# Substitutions in a minibinder against a TadE/TadG family protein

The target is a TadE/TadG family type IV pilus assembly protein from Micrococcaceae.

Target sequence: MVLGIFEFGRAFNIQISLSEAAREAARYAAIHQSDSTYSVGDAQAAGVAAAPTVDLAPGDITITSSGTSPCNVEVNISYSTPWMTGFPGLVPGMPAELDISGTGVMRCGG

Starting binder sequence: SLKKAMKAFAKWFKENPEEAKESMLSVYEENGISEDDAEEKISQFEDAMAELFEYFENTDDDDDEADFLEYMQNAPSMQNLMYTMQYIYLLSQ

Predicted structure:
């Protein structure tokens, strides 16, 4: 039963890291996307670097820029990981694996 | 999704209060937490879990992951809940 609390403590650590990664990727894109040398991979790399304890790949990070007045950068991160213990299998309705997402939105020029 | 997982856990916790309490006491005792501090932490955790269960009774499962995360980040009792779970995770390392 403490194993359940352990699993969710881990899950919230991951959630916080994903939110930080999404904010950083969005901030990077919002600042730099008008640069001639900018690529979306640069913003993805900034996001990955902001969450070093989570094994993110650049492909987990989706960056969408929209609008011109207002301009918004939205970053969505999707991450799935197996449960570390057998406890979640004892709980009715528990998902088979842990799916965690993070979102960041930053206003860009406009 | 994390919301769905937490909903299932909150229901389990409501249905298994003595087992949950015994497990938490055991972890705190093994890690040198005083009995008085452990009782306080467990009481706060139990209250927060009850609030979380009520939140899930009043919300729709399908659309509101962002609303759930905002609730967890902004309600003081939910902040304390998250801290307690993370603390137990770190103690178990």
């Amino acid at each position: 039963m403490v194993l359940g609390i352990f699993e969710f403590g881990r899950a919230f650590n991951i959630q916080i890291s994903l939110s930080e990664a999404a904010r950083e990727a969005a901030r990077y894109a919002a600042i730099h996307q008008s640069d001639s040398t900018y690529s979306v991979g640069d913003a993805q790399a900034a996001g990955v670097a902001a969450a070093p304890t989570v094994d993110l790949a650049p492909g987990d990070i989706t960056i969408t820029s929209s609008g011109t007045s207002p301009c918004n950068v939205e970053v969505n991160i999707s991450y799935s990981t197996p449960w570390m213990t057998g406890f979640p299998g004892l709980v009715p309705g528990m998902p088979a694996e842990l799916d965690i997402s993070g979102t960041g939105v930053m206003r860009c020029g406009g | 999704s994390l919301k769905k997982a937490m909903k299932a856990f909150a229901k389990w916790f409501k249905e298994n209060p003595e087992e949950a309490k015994e497990s938490m006491l055991s972890v705190y005792e093994e890690n040198g937490i005083s009995e008085d501090d452990a009782e306080e932490k467990i009481s706060q955790f139990e209250d927060a879990m009850a609030e979380l269960f009520e939140y899930f009774e009043n919300t729709d499962d399908d659309d509101d992951e962002a609303d759930f995360l905002e609730y967890m980040q902004n309600a003081p009792s939910m902040q304390n809940l998250m801290y307690t779970m993370q603390y137990i995770y770190l103690l178990s390392q």

All structures and effects on binding described here come from prediction, and none from measurement.

## L2Y+A8Y+L69V

Predicted affinity falls sharply with L2Y+A8Y+L69V. In the starting binder, Leu2 lies against target Phe8, Phe12 and Gln15 and shares a backbone hydrogen bond with Asp99. Binder Ala8 meets target Met94, and binder Leu69 meets Gln15. The candidate has no reliable pose, perhaps because the bulky tyrosines crowd the interface.

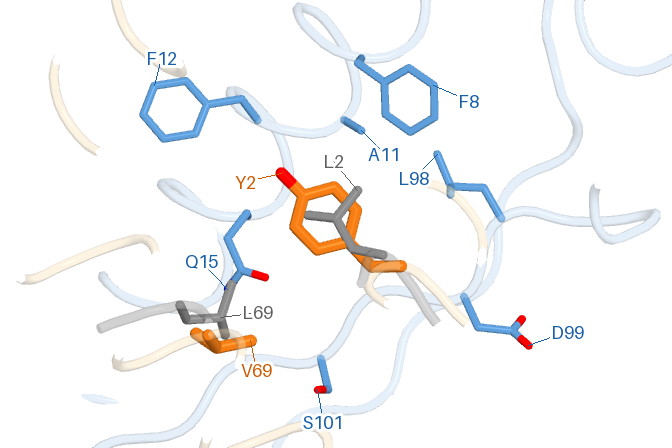
L2Y and L69V near target Phe8, Phe12, Gln15 and Asp99, with old side chains gray, new ones orange and target residues blue. These views use one predicted model apiece and draw its polar contacts as dashes; some don't hold up in repeat predictions, and the text doesn't count them.

## W12A+V27F

W12A+V27F is expected to help, and becomes the running best. Binder Trp12 covers target Met1, Phe87 and Val91, whereas alanine keeps only Val91. Binder Phe27, like the valine it replaces, rests on target Val2. The larger ring may cover this hydrophobic residue better, but the contacts alone do not explain the gain.

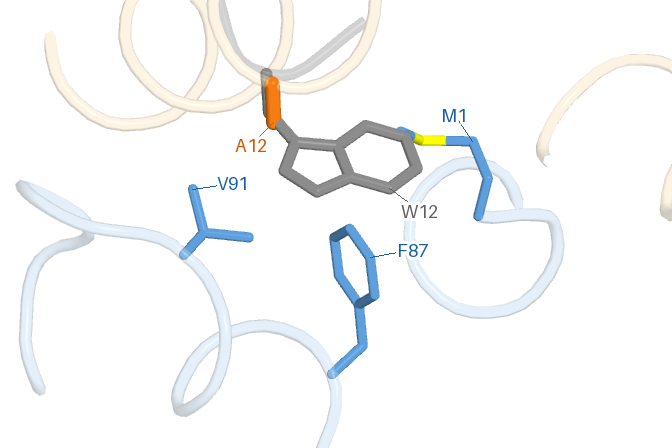
W12A beside target Met1, Phe87 and Val91.

## Q86D+L90P

Q86D+L90P is predicted to be very harmful, and yields no dependable pose. Binder Gln86 normally sits against target Gly9 and Phe12 and hydrogen-bonds to Asn13, which binder Leu90 only grazes. Aspartate is shorter and charged, while proline may distort the binder's fifth helix.

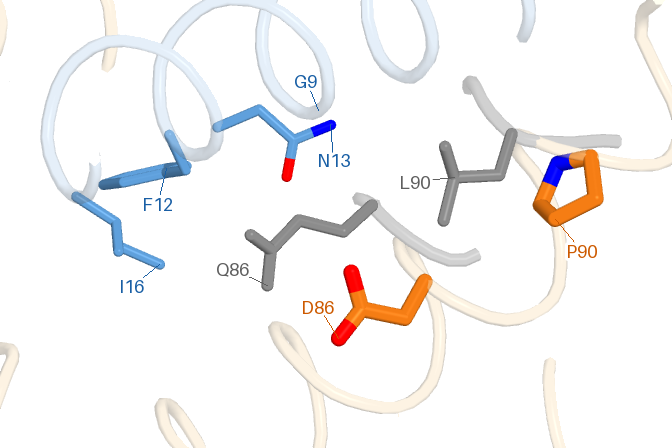
Q86D and L90P overlaid on the earlier pose, near target Gly9, Phe12, Asn13 and Ile16.

## K4E+M6L+Q73E

Predicted affinity holds steady with K4E+M6L+Q73E, so the running best stands. Binder Leu6 takes over methionine's hydrophobic contact with target Phe8 and Phe12. Position 4 skims target Pro95 with either charge, and position 73 loses only a marginal contact with target Gln15.

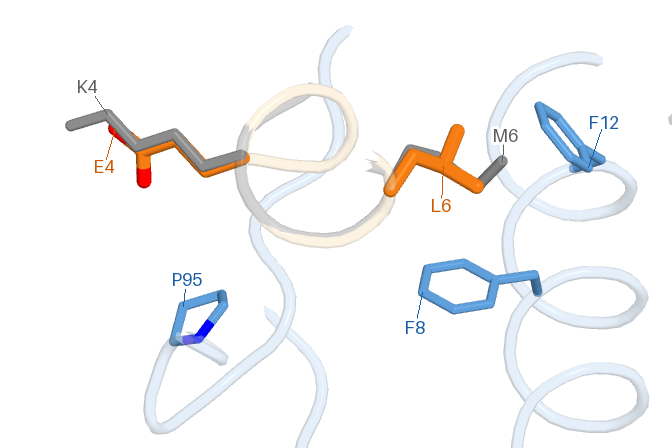
M6L and K4E with target Phe8, Phe12 and Pro95.

## A8I+S23E+E46V

A8I+S23E+E46V is expected to be a stronger binder and is carried forward. Binder Ser23 only brushes target Val2, but the longer glutamate rests on Met1 and hydrogen-bonds to the backbone of both residues. Its carboxylate plausibly suits the free NH groups at the start of the target helix. Binder Ile8 keeps target Met94 but loses Gly93, Gln86 leaves target Phe12, and position 46 has no persistent target contact.

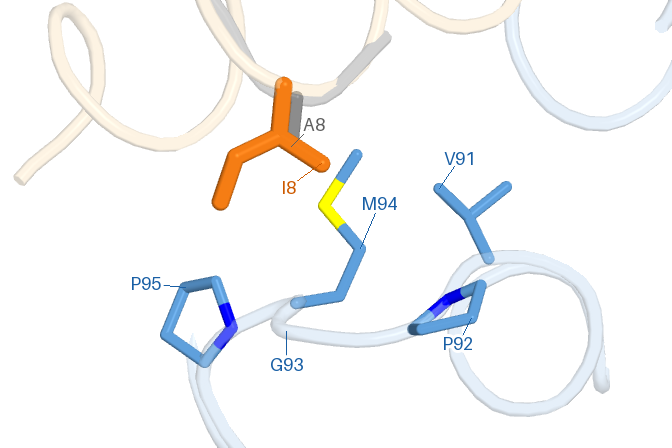
A8I beside the target stretch from Val91 to Pro95.

## F53Q+D60G+S92A

With F53Q+D60G+S92A, predicted affinity rises, giving a new running best. Binder positions 53 and 60 make no lasting target contact before or after. Ala92 meets target Phe6 as serine does, while binder Glu23 no longer nestles against Met1 but keeps its hydrogen bonds. Alanine favors helices and may suit the aromatic neighbor better, though the contacts leave the cause open.

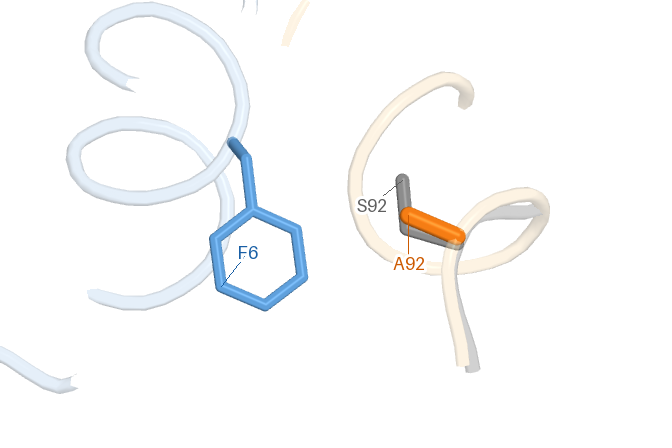
S92A next to target Phe6.

## L2M+A5V

L2M+A5V is expected to hurt and is not kept. Binder Met2 touches target Ala11 and Phe12, giving up leucine's contact with Phe8 and the backbone bond to Asp99. Binder Val5 adds target Met94 and Leu98 to alanine's partners, Phe8, Trp83 and Pro95. Its extra bulk may push the binder's first helix out of position.

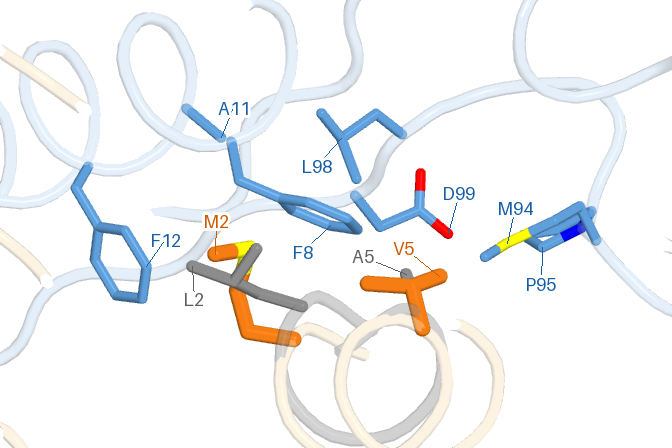
A5V and L2M among target Phe8, Phe12, Met94, Leu98 and Asp99.

## I8A+D67S

I8A+D67S is predicted to be harmless but no improvement, and the running best keeps Ile8. The restored alanine touches target Gly93 as well as Met94, and binder position 67 stays clear of the target. Binder Glu23 and Gln86 regain their packing with target Met1 and Phe12, respectively. Isoleucine thus seems dispensable to the earlier gain.

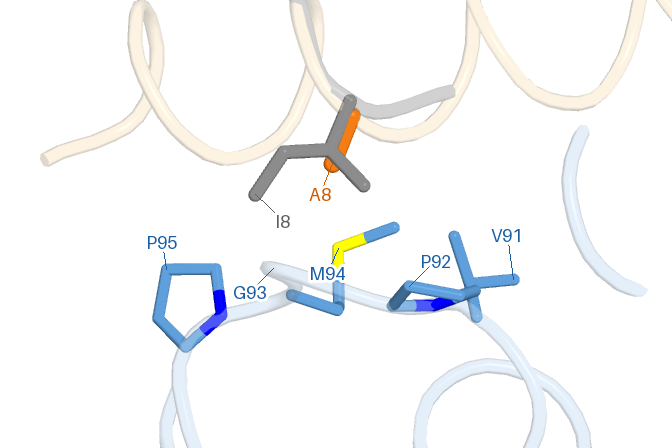
I8A alongside target Gly93, Met94 and neighboring residues.

## F9I+Q86Y+Y89Q

F9I+Q86Y+Y89Q is expected to be a far weaker binder, with no trustworthy pose. In the running best, Phe9 sits among target Met1, Gly4, Ile5, Phe8 and Phe87, while Tyr89 spans target Phe6, Gly9, Arg10 and Asn13. Losing both rings probably leaves hollows, and tyrosine at binder position 86 may be unable to reproduce the hydrogen bond to Asn13.

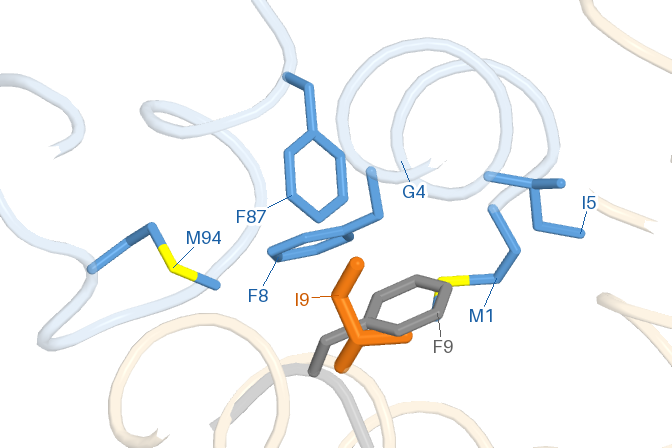
F9I superimposed on the earlier pose, amid target Met1, Gly4, Ile5, Phe8 and Phe87.

## F9Q+A20G+F27M

Predicted affinity drops steeply with F9Q+A20G+F27M, and the binder's placement becomes uncertain. Glutamine brings a polar amide to the hydrophobic site of binder Phe9. Glycine removes the methyl group that binder Ala20 sets against target Met1, and flexible methionine replaces the ring on target Val2. Any of these could loosen the fit.

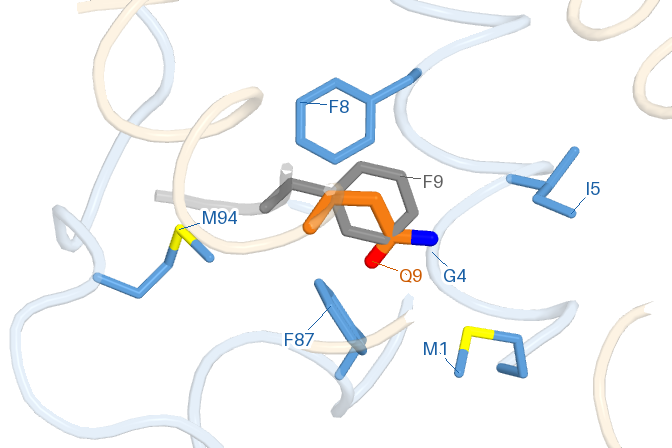
F9Q with target Met1, Gly4, Ile5, Phe8 and Phe87.

## A5L+E23Q+M72Q

A5L+E23Q+M72Q is expected to hurt badly. Binder Leu5 adds target Met94, but Leu2 loses its backbone bond to target Asp99 and Leu69 leaves Gln15, again suggesting displacement by a larger residue at position 5. Neutral Gln23 bonds to the backbone of target Met1 but no longer Val2. Binder position 72 trades hydrophobic contact with target Phe12 for a hydrogen bond to Gln15.

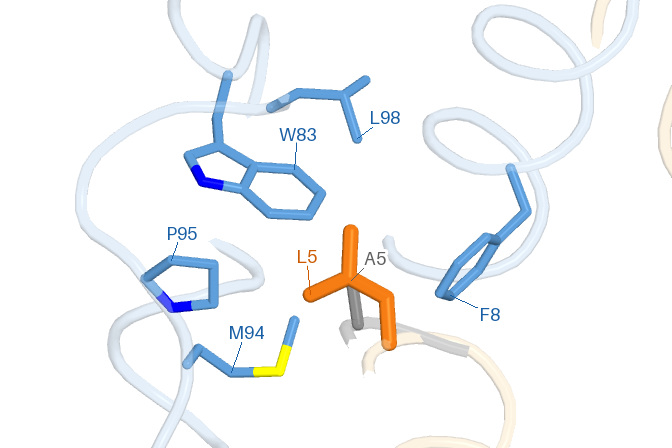
A5L against target Phe8, Trp83, Met94 and Pro95.

## L2Y+A5M+E23V

A large loss of affinity is predicted for L2Y+A5M+E23V, which finds no convincing pose. Tyrosine and methionine both add bulk where the binder's first helix meets target Phe8. Valine at binder position 23 has no side-chain acceptor for the backbone of target Met1 and Val2, so both sites may suffer.

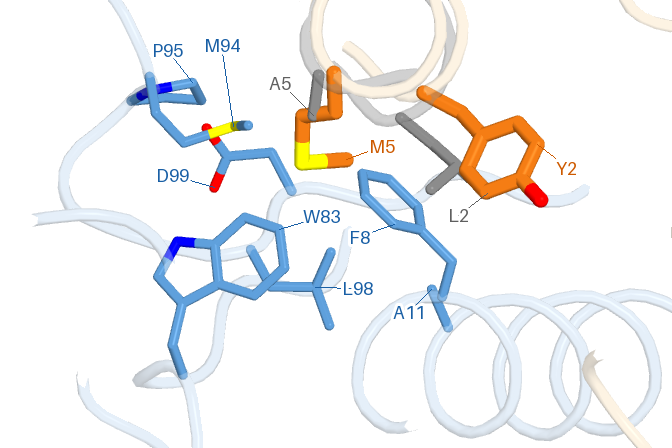
L2Y and A5M near target Phe8, Trp83, Pro95 and Asp99.

## F9L+E65R+Q86I

F9L+E65R+Q86I is predicted to be strongly harmful, leaving the pose unresolved. Leucine is hydrophobic but may not fill the space of binder Phe9, and isoleucine cannot supply Gln86's hydrogen bond to target Asn13. Binder Glu65 only skirts target Ser101, making its charge reversal a less obvious cause.

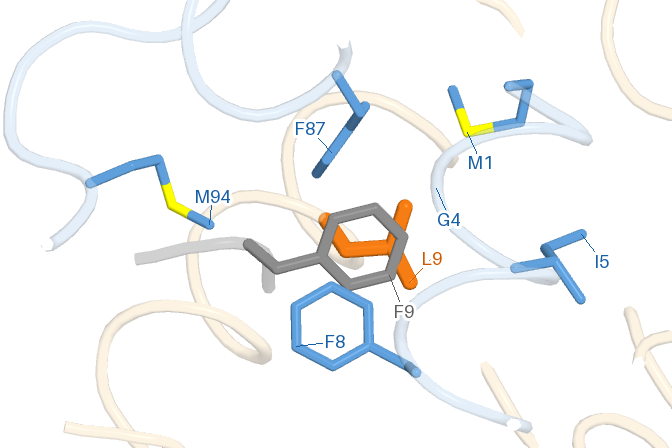
F9L surrounded by target Met1, Gly4, Ile5, Phe8 and Phe87.

## E65T+M85F+I88F

Predicted affinity falls with E65T+M85F+I88F. Binder Phe85 keeps methionine's partners, target Ile5, Phe8 and Phe12, while Phe88 reaches beyond Ile5 to Val2 and Phe6. However, binder Phe9 leaves Ile5, Phe27 shifts from Val2 to Phe6, and Gln86 leaves Gly9. The new rings appear to displace existing contacts. Binder Thr65 remains peripheral, grazing target Gln15.

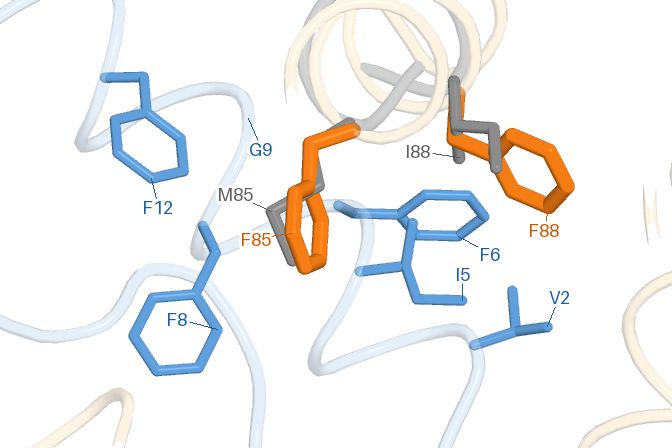
M85F and I88F facing target Val2, Ile5, Phe6, Phe8 and Phe12.

## S1P+E23M+Q86E

S1P+E23M+Q86E is expected to be a much weaker binder. Binder Met23 touches target Val2 but forfeits glutamate's hydrogen bonds. Binder Glu86 still bonds to target Asn13, yet loses Gly9. Pro1, like serine, only brushes target Asp99, but neighboring Leu2 loses its backbone bond there. The missing hydrogen bonds plausibly contribute.

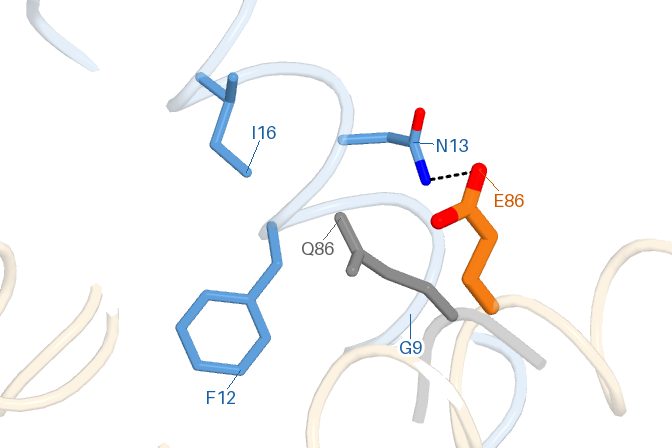
Q86E near target Gly9, Phe12, Asn13 and Ile16.

## S1N+L2I+M6Y

With S1N+L2I+M6Y, predicted affinity falls a long way. Binder Asn1 makes only glancing contacts, and Ile2, branched near the backbone, loses leucine's close packing and the bond to target Asp99. Tyr6 keeps target Phe8 but not Phe12. Binder Met72 also leaves Phe12 as Tyr83 picks it up, and Phe27 and Leu69 lose their contacts, suggesting a broad shift in fit.

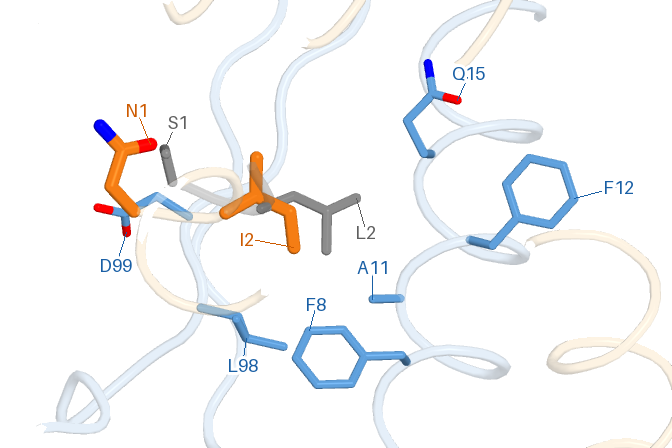
L2I and S1N near target Phe8, Phe12, Leu98 and Asp99.

## The final design

The best design overall carries A8I+W12A+S23E+V27F+E46V+F53Q+D60G+S92A. Its predicted affinity is far above that of the start, and its interface is modelled with confidence.

Final binder sequence: SLKKAMKIFAKAFKENPEEAKEEMLSFYEENGISEDDAEEKISQFVDAMAELQEYFENTGDDDDEADFLEYMQNAPSMQNLMYTMQYIYLLAQ

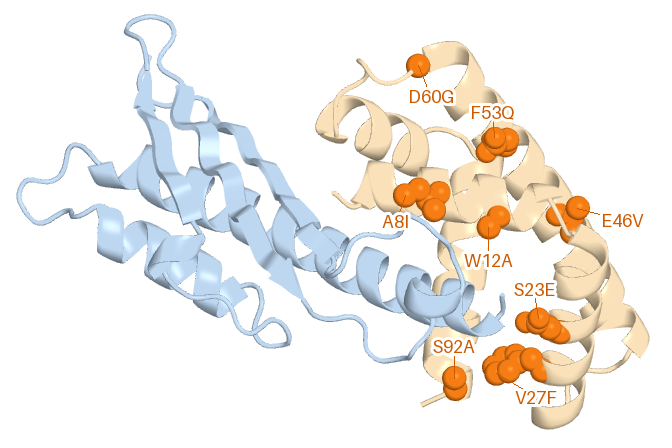
The final complex, with the target pale blue, the binder pale orange and side chains that differ from the start as orange spheres.

## What the target wants from a binder

Because substitutions come in groups, preferences at single positions remain inferences. The predictions favor close hydrophobic packing around target Ile5, Phe8 and Phe12, supplied by binder Leu2, a small Ala5, methionine or leucine at position 6, aromatic Phe9, Met72, Met85 and Ile88. They also favor phenylalanine at binder position 27 on target Val2, Tyr89 and Ala92 on target Phe6, and alanine at position 12. Binder position 8 accepts alanine or isoleucine.

The favored polar anchors are binder Glu23 at the backbone of target Met1 and Val2, binder Gln86 at target Asn13, and the backbone bond between binder Leu2 and target Asp99.

The predictions argue against enlarging Ala5, replacing Leu2, Phe9, Glu23 or Gln86, and placing rings at both 85 and 88. Added contacts are not expected to help when they come at the cost of the existing fit.